Mutating a nanobody against Bacteroides uniformis FtsE

A surface that mixes hydrocarbon with charge poses a double problem: a binder must cover the nonpolar side chains without leaving the charged ones short of water or polar partners. The largely helical site considered here, on the cell division ATP-binding protein FtsE of Bacteroides uniformis, was such a surface, with leucines and valines lying beside glutamates and an arginine.

Target sequence: QIIADTLCQGVLQPLFHRSLLSPGKLGIVFQDFQLLTDRTVYDNLEFVLRATGWKSKGEIKDKIEEVLNLVGMSNKGYKLPNELSGGEQQRIVIARAVLNSPEIILADEPTGNLDSETGHAIAELLHGISEAGALVVMTTHNLQLLREFPGKVYRCADHLMTDVTAEYAPAITND

Starting nanobody (VHH) sequence: EVQLVESGGGVVQPGGSLRLSCVASRILSPYSSMAWYRQTPGNQRDWLATIYGKGTARYADSVKGRFTVSRDNAKNTVYLQMNSLRPEDTALYYCRDNLDEYWGQGTLVTVSS

Predicted starting complex, target first:
Amino acid sequence: QIIADTLCQGVLQPLFHRSLLSPGKLGIVFQDFQLLTDRTVYDNLEFVLRATGWKSKGEIKDKIEEVLNLVGMSNKGYKLPNELSGGEQQRIVIARAVLNSPEIILADEPTGNLDSETGHAIAELLHGISEAGALVVMTTHNLQLLREFPGKVYRCADHLMTDVTAEYAPAITND
Amino acid sequence: EVQLVESGGGVVQPGGSLRLSCVASRILSPYSSMAWYRQTPGNQRDWLATIYGKGTARYADSVKGRFTVSRDNAKNTVYLQMNSLRPEDTALYYCRDNLDEYWGQGTLVTVSS
């Protein structure tokens, strides 16, 4: 797992933009969710599957049910995004990102709009996805997350990325 | 809806050992992590350990080397092996799926002479 601070956004944003154009295995998680608010959770996920070449109604339904279960949102496909909490919306965004079993997930400040407890749950879910085999790259300025979740840590300054993983190794008692 | 049931608590002497169990009512997501927490009255719950679907584990510094978390996927069960117990380990112990927003009743561990 790779974690970069917020200053890396200039480096990573071109990859975020290209995810819809790539036939590859790239998933994207946005801070502001970017869900289609005029349709249900199910329709948001179906739109992506159809846009990426899925045609069978049965296969689409099965995949949506699978990914909703993976993110703890089973049986919530009927809801509109505005009926969900911010944490629930971010779980749907993550479900969208994993629909096509990506090799890489890019997450731009995935906890930035969430309270501390909810944000921690989202970071834990992203880490669980990394443990399951996808490469998760996230930006954050929440230093607590950098210390709690193992991974490579890069700091971006002056358009350079510096490996600062050792600065965030788990500490016994420091605040 | 996931139901998690903790068990295995009891009274034990300082230096002793206990093994706690956490049984899930459904098959856990491979993306989920399972965690153990403990709580004394009047205090916040303290994170102790987390185990991921492939068996990687993380520990709080306060229990590292003494506690071991493990997972038996065939039984939908997570265990916390607690060794070298101390009086300050006395607490109500909870298991939690990171996707679950609710806490169960927990299992009580008392370490006393």
């Amino acid at each position: 797992q790779i974690i970069a601070d917020t200053l890396c956004q200039g480096v990573l944003q071109p990859l975020f933009h290209r995810s819809l154009l790539s036939p590859g295995k790239l998933g994207i998680v946005f801070q502001d969710f970017q869900l289609l608010t005029d349709r249900t959770v199910y329709d948001n996920l179906e739109f992506v599957l159809r846009a990426t070449g899925w045609k069978s109604k049965g296969e689409i339904k099965d995949k949506i049910e699978e990914v909703l279960n993976l993110v703890g949102m089973s049986n919530k496909g009927y809801k509109l995004p505005n009926e969900l909490s911010g944490g629930e919306q971010q779980r749907i965004v993550i479900a969208r990102a994993v629909l096509n079993s990506p090799e890489i997930i890019l997450a731009d400040e995935p906890t930035g709009n969430l309270d501390s407890e909810t944000g921690h749950a989202i970071a834990e879910l992203l880490h669980g996805i990394s443990e399951a085999g996808a490469l998760v790259v996230m930006t954050t300025h929440n230093l607590q997350l950098l210390r709690e979740f193992p991974g490579k840590v890069y700091r971006c300054a002056d358009h350079l990325m510096t490996d600062v993983t050792a600065e965030y190794a788990p500490a016994i008692t420091n605040d | 809806e996931v139901q998690l049931v903790e068990s295995g608590g009891g009274v034990v002497q300082p230096g002793g050992s206990l093994r706690l169990s956490c049984v899930a009512s459904r098959i856990l997501s491979p993306y989920s992590s399972m965690a153990w927490y403990r709580q004394t009255p009047g205090n916040q719950r303290d994170w102790l350990a987390t185990i991921y679907g492939k068996g990687t584990a993380r520990y709080a510094d306060s229990v590292k080397g003494r506690f071991t978390v493990s997972r038996d996927n065939a039984k939908n069960t997570v265990y916390l092996q607690m060794n070298s117990l101390r009086p300050e380990d006395t607490a109500l112990y909870y298991c939690r799926d990171n996707l679950d927003e609710y806490w169960g009743q927990g299992t009580l561990v008392t370490v006393s002479s």

Every structure, and every gain, loss or tie described here, was computed rather than measured. Residues are numbered sequentially along each chain, without an antibody numbering scheme.

In the starting model, the nanobody's CDR1 loop lay over target L70 and its nonpolar neighbors, CDR2 faced target E124 and E131, and CDR3 reached target V71, G72 and R91. Each step mutated the current lead, meaning the best design up to that point.

Step 1 combined T50V, R96K and L99R, which seemed in the prediction to hurt binding badly. Binder T50 and R96 had only grazed target E124 and E117, respectively. L99 in CDR3 had rested against target V71, G72 and L125, with its backbone hydrogen-bonded to target R91. The variant could not be placed reliably. An arginine may have suited that nonpolar patch poorly, but the three mutations were not separated.

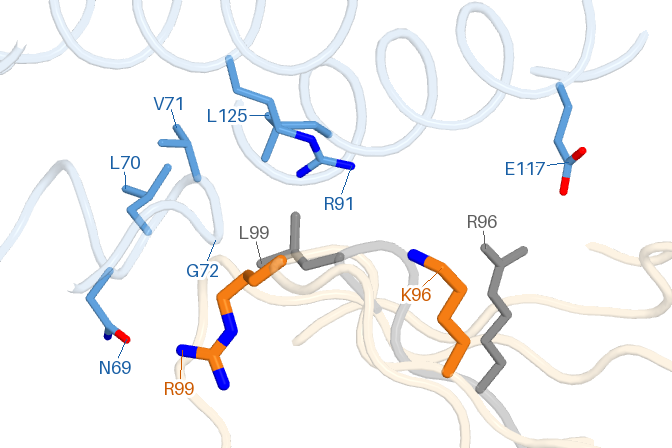
L99R and R96K near target V71, R91, E117 and L125, with old side chains in gray, new ones in orange and target residues in blue. The close-ups each come from a single predicted structure, whose polar contacts are dashed; a bond that most other predictions lack is treated as absent in the text.

In step 2, predicted binding after L99V was worse than that of the current lead, still the starting design. No dependable pose emerged. Valine is nonpolar but shorter than leucine and branched nearer the backbone, so it may have failed to reach across target V71, G72 and L125.

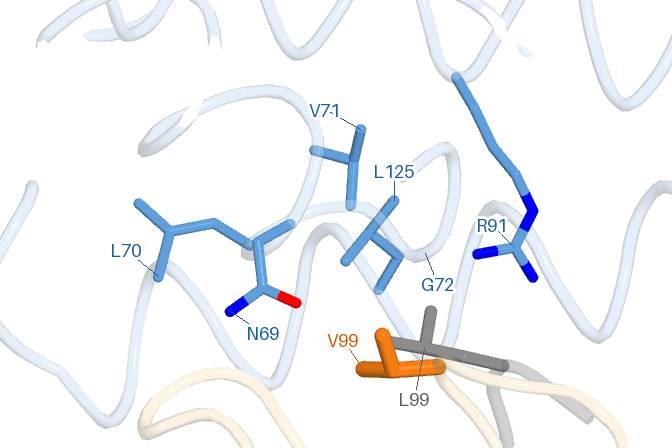
L99V beside target V71, G72, R91 and L125.

Step 3 made S29F, Y31I and R58V, and their computed effect was strongly detrimental. In CDR1, S29 had hydrogen-bonded to the backbone of target L70, and Y31 had covered target L70, V98, I129 and A132. In CDR2, R58 had formed a salt bridge with target E124 and a hydrogen bond to the backbone of target E148. Phenylalanine and valine side chains cannot make those polar bonds, though without a trustworthy pose the blame could not be divided.

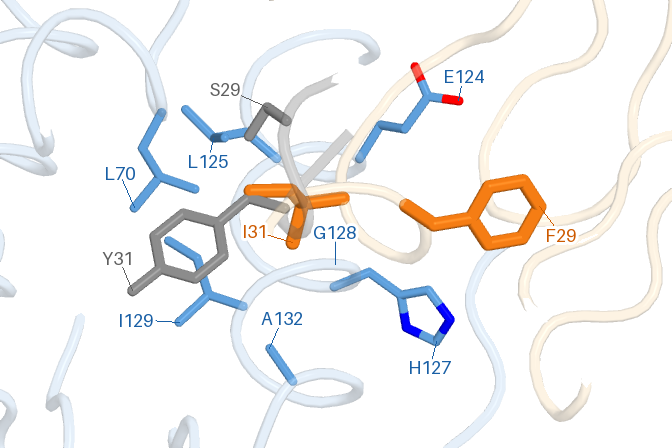
Y31I and S29F near target L70, L125, I129 and A132.

With P30E and S33F in place in step 4, the target was predicted to be engaged about as well as by the current lead, which was kept. In CDR1, F33 gave up serine's hydrogen bond to target E124 but lay against E124 and L125. Binder E30 lost proline's contact with target L70 and only brushed target A132. Packing also disappeared between binder S29, Y31 and N98 and target L70, V98 and E124, respectively. The new ring may have offset these losses.

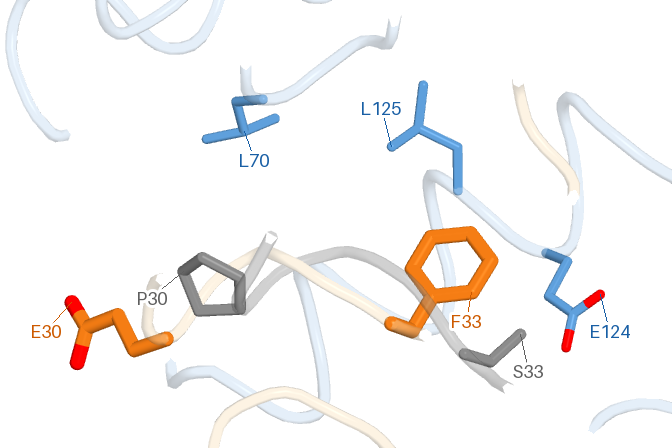
S33F and P30E with target L70, E124 and L125.

Step 5, S29Y alone, appeared to weaken modelled binding greatly and left the nanobody's position uncertain. Serine had sat close enough to hydrogen-bond to the backbone of target L70. Tyrosine also has a hydroxyl, but carries it at the end of a large ring that probably did not fit there.

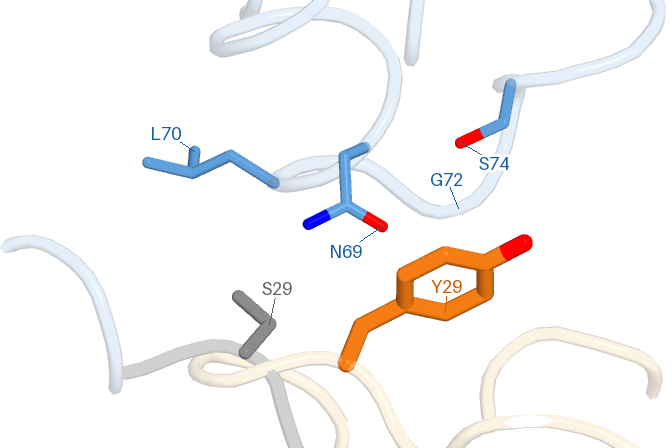
S29Y beside target N69, L70, G72 and S74.

In step 6, predicted binding after P30E, D100N and E101S was far better than that of the current lead, and all three mutations were carried forward. Binder E30 traded packing against target L70 for glancing contact with L70, G128 and A132, while binder Y31 gained target L125. In CDR3, neither D100 nor E101 had held a steady contact; N100 just reached target G72, and S101 stayed unengaged. These contacts explained little of so large a gain. Removing negative charge from CDR3 may have helped at a glutamate-rich site.

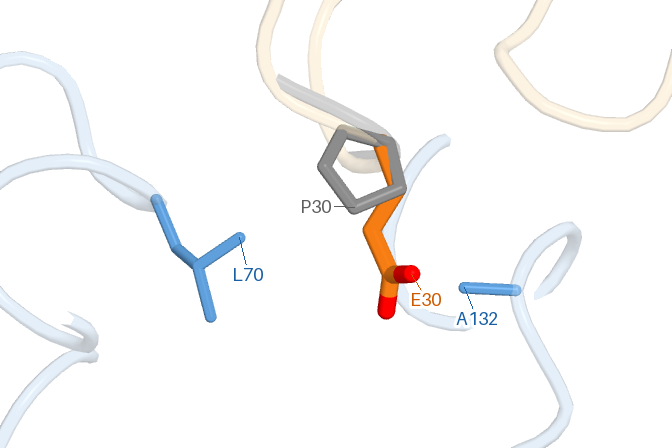
P30E with target L70 and A132.

The computed effect of Y31G, in step 7, was severely unfavorable. This CDR1 tyrosine had spanned target L70, V98, L125, I129 and A132. Glycine has no side chain to cover that nonpolar surface and also makes loops more flexible. Either could explain why no convincing complex formed in the model.

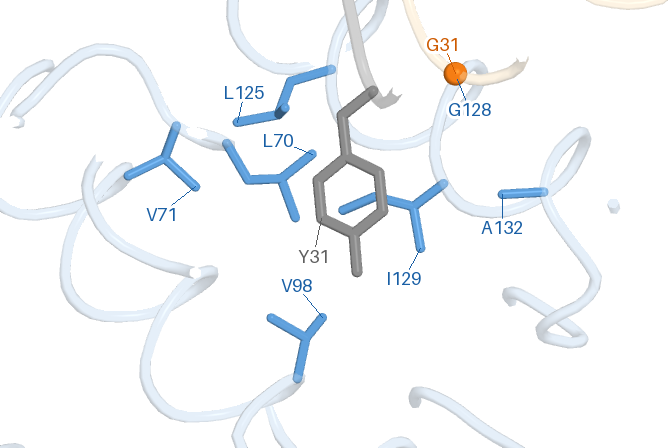
Y31G among target L70, V98, L125, I129 and A132.

With S33L in place in step 8, the target was expected to be held far less well than by the current lead, and the pose was unresolved. Leucine could not keep the hydrogen bond from binder S33 to target E124. Yet phenylalanine had lost the same bond in step 4 without a net penalty, so side-chain shape or the different surrounding sequence probably mattered too.

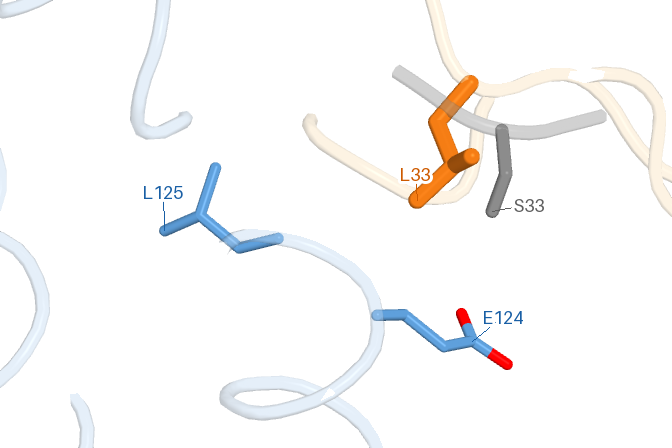
S33L next to target E124 and L125.

Step 9 paired Y52N with L99E, which seemed to damage predicted binding heavily. In CDR2, Y52 had hydrogen-bonded to target E124 while lying along E124, H127, G128 and E131. Asparagine was probably too short to do both, and binder E99 put a charge where leucine had met target V71 and G72. There was no reliable structure to show which mattered more.

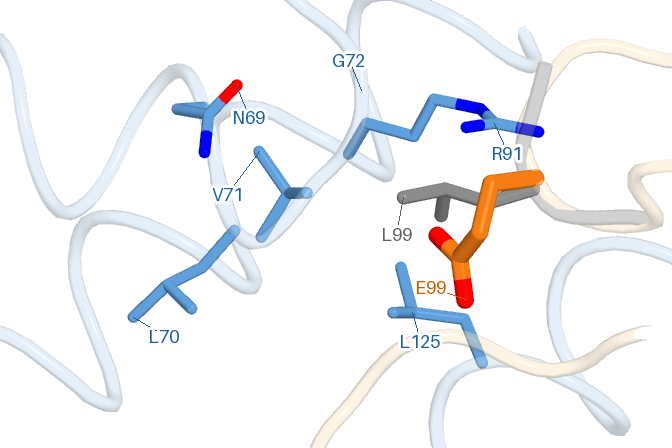
L99E, laid onto the earlier design's pose, near target V71, G72 and R91.

In step 10, modelled binding after S29L and N100Q fell far below that of the current lead, with no settled pose. Binder N100 had only skimmed target G72, whereas binder S29 had bonded to the backbone of target L70. Crowding at position 29 would agree with step 5, although a cost from N100Q could not be excluded.

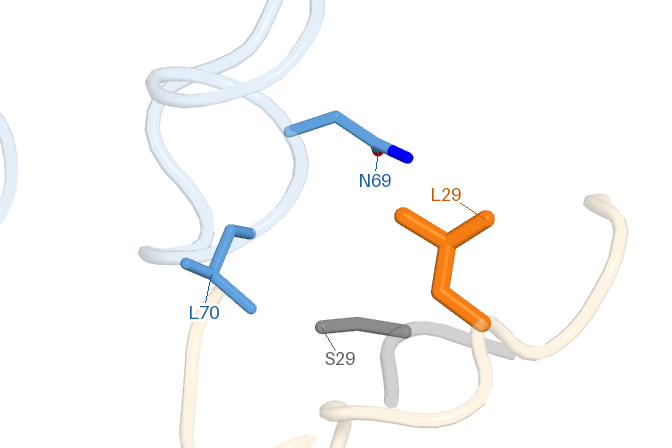
S29L beside target N69 and L70.

Step 11 introduced S29T, Y52A and L99M, whose predicted effect was highly detrimental. The variant could not be positioned with confidence. Alanine removed the ring and hydroxyl that had met target E124, a plausible cause. Threonine near target L70 and methionine near target V71 were chemically milder changes, but neither was tested alone.

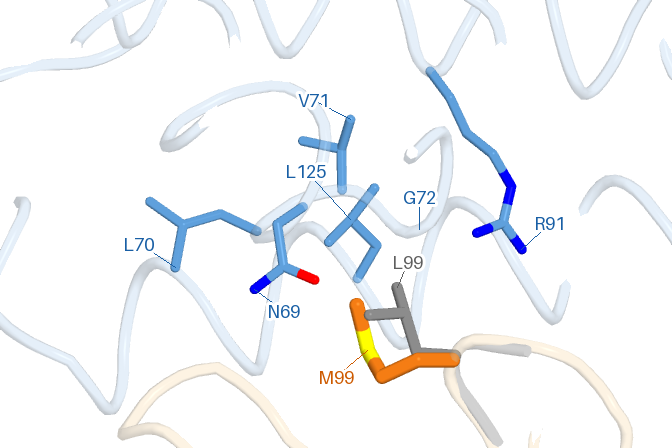
L99M, laid onto the earlier design's pose, with target V71, G72, R91 and L125.

With K54N and L99Q in place in step 12, computed engagement of the target was much poorer than with the current lead. K54 in CDR2 had touched target A132 and hydrogen-bonded to its backbone, which the shorter asparagine might not reach. Binder Q99 offered a polar amide to the nonpolar target V71. Both explanations remained tentative, since no credible pose was found.

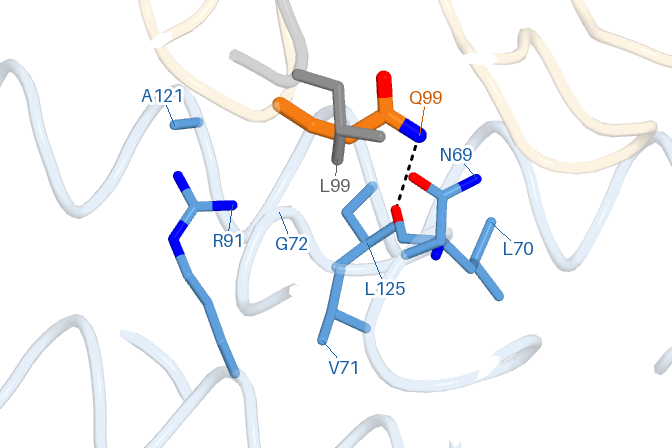
L99Q near target V71, G72, R91, A121 and L125.

Step 13, S33N with Y52H, appeared to impair predicted binding sharply and gave no clear placement. Binder S33 and Y52 had both hydrogen-bonded to target E124. Asparagine and histidine can donate hydrogen bonds too, but at different distances and angles, so keeping the polarity may not have kept the fit.

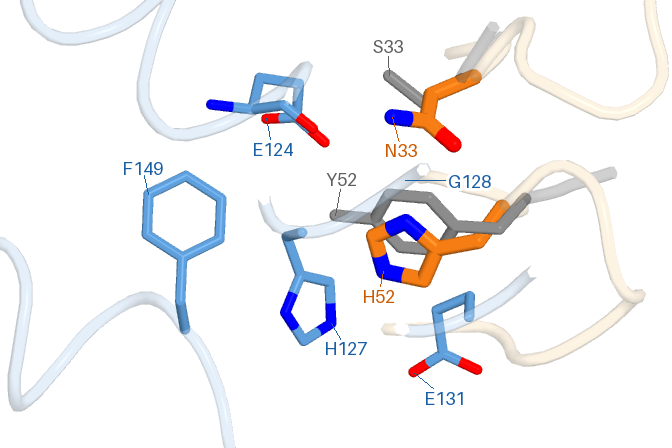
Y52H and S33N, laid onto the earlier design's pose, by target E124, H127, G128 and E131.

In step 14, predicted binding after S101E was better than that of the current lead, and the variant took its place. Binder S101 had made no steady contact, whereas E101 formed a salt bridge with target R91, the likely source of the gain. The same glutamate had been unengaged in the starting design, which suggested that its usefulness depended on other residues, perhaps the adjacent N100.

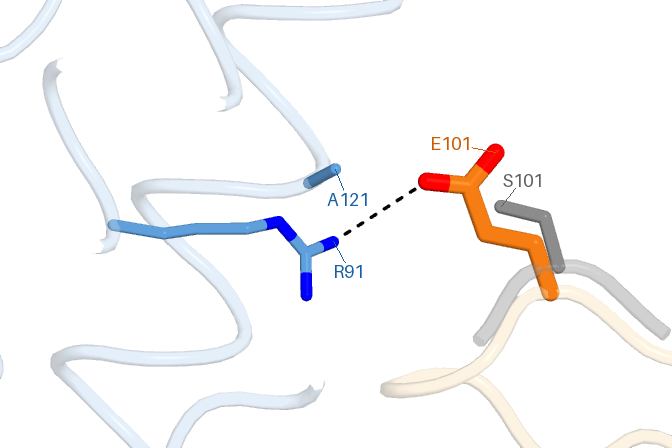
S101E with target R91 and A121.

Step 15 made E30P and G53N, whose computed effect was favorable, and both were kept. The restored CDR1 proline sat against target L70, which glutamate had only grazed. Position 53 in CDR2 had no steady contact before or after. Binder R58 gained a salt bridge to target E148 and left target P150, while binder S33 lost its packing against target E124 but kept the hydrogen bond. Either the proline's fit or an indirect adjustment of CDR2 could have contributed.

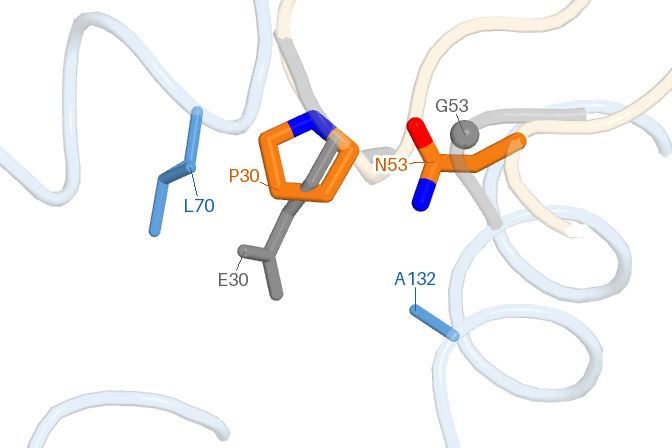
E30P and G53N with target L70 and A132.

The design from step 15 was the best overall, with a confidently modelled interface and predicted binding far better than at the start.

Final sequence: EVQLVESGGGVVQPGGSLRLSCVASRILSPYSSMAWYRQTPGNQRDWLATIYNKGTARYADSVKGRFTVSRDNAKNTVYLQMNSLRPEDTALYYCRDNLNEYWGQGTLVTVSS

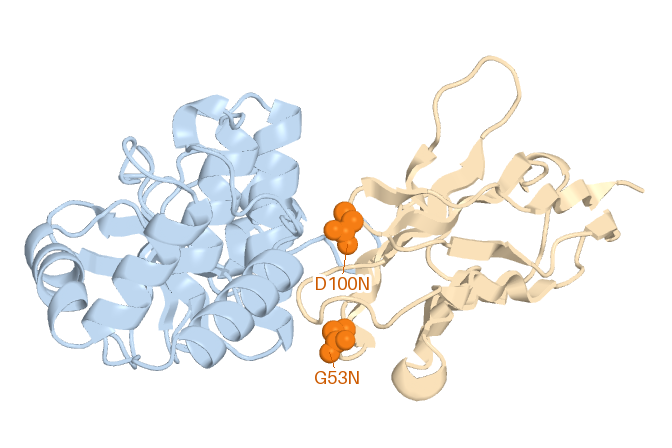
The whole final complex, with the target in pale blue, the binder in pale orange and side chains that differ from the start as orange spheres.

Because binder positions 30 and 101 had reverted, only G53N and D100N separated this design from the start. Neither was tested alone or held a steady target contact, so any benefit was probably indirect, through loop shape or charge.

On the nonpolar part of the site, the predictions favored a broad aromatic, binder Y31, over target L70, V98, L125, I129 and A132, and a leucine at binder 99 against target V71, G72 and L125. Beside target L70 they favored a small hydrogen-bonding serine at binder 29, with proline at 30. On the polar part, the preferred design offered the hydroxyls of S33 and Y52 to target E124, T56 to target E131 and K54 to the backbone of target A132. It paired binder R58 with target E124 and E148, and binder E101 with target R91.

The predictions argued most directly against a bulky ring at binder 29, glycine at 31, leucine at 33 and valine at 99. Replacing binder Y52 or putting a polar or charged residue at 99 also looked unfavorable, although that evidence came only from combined mutations.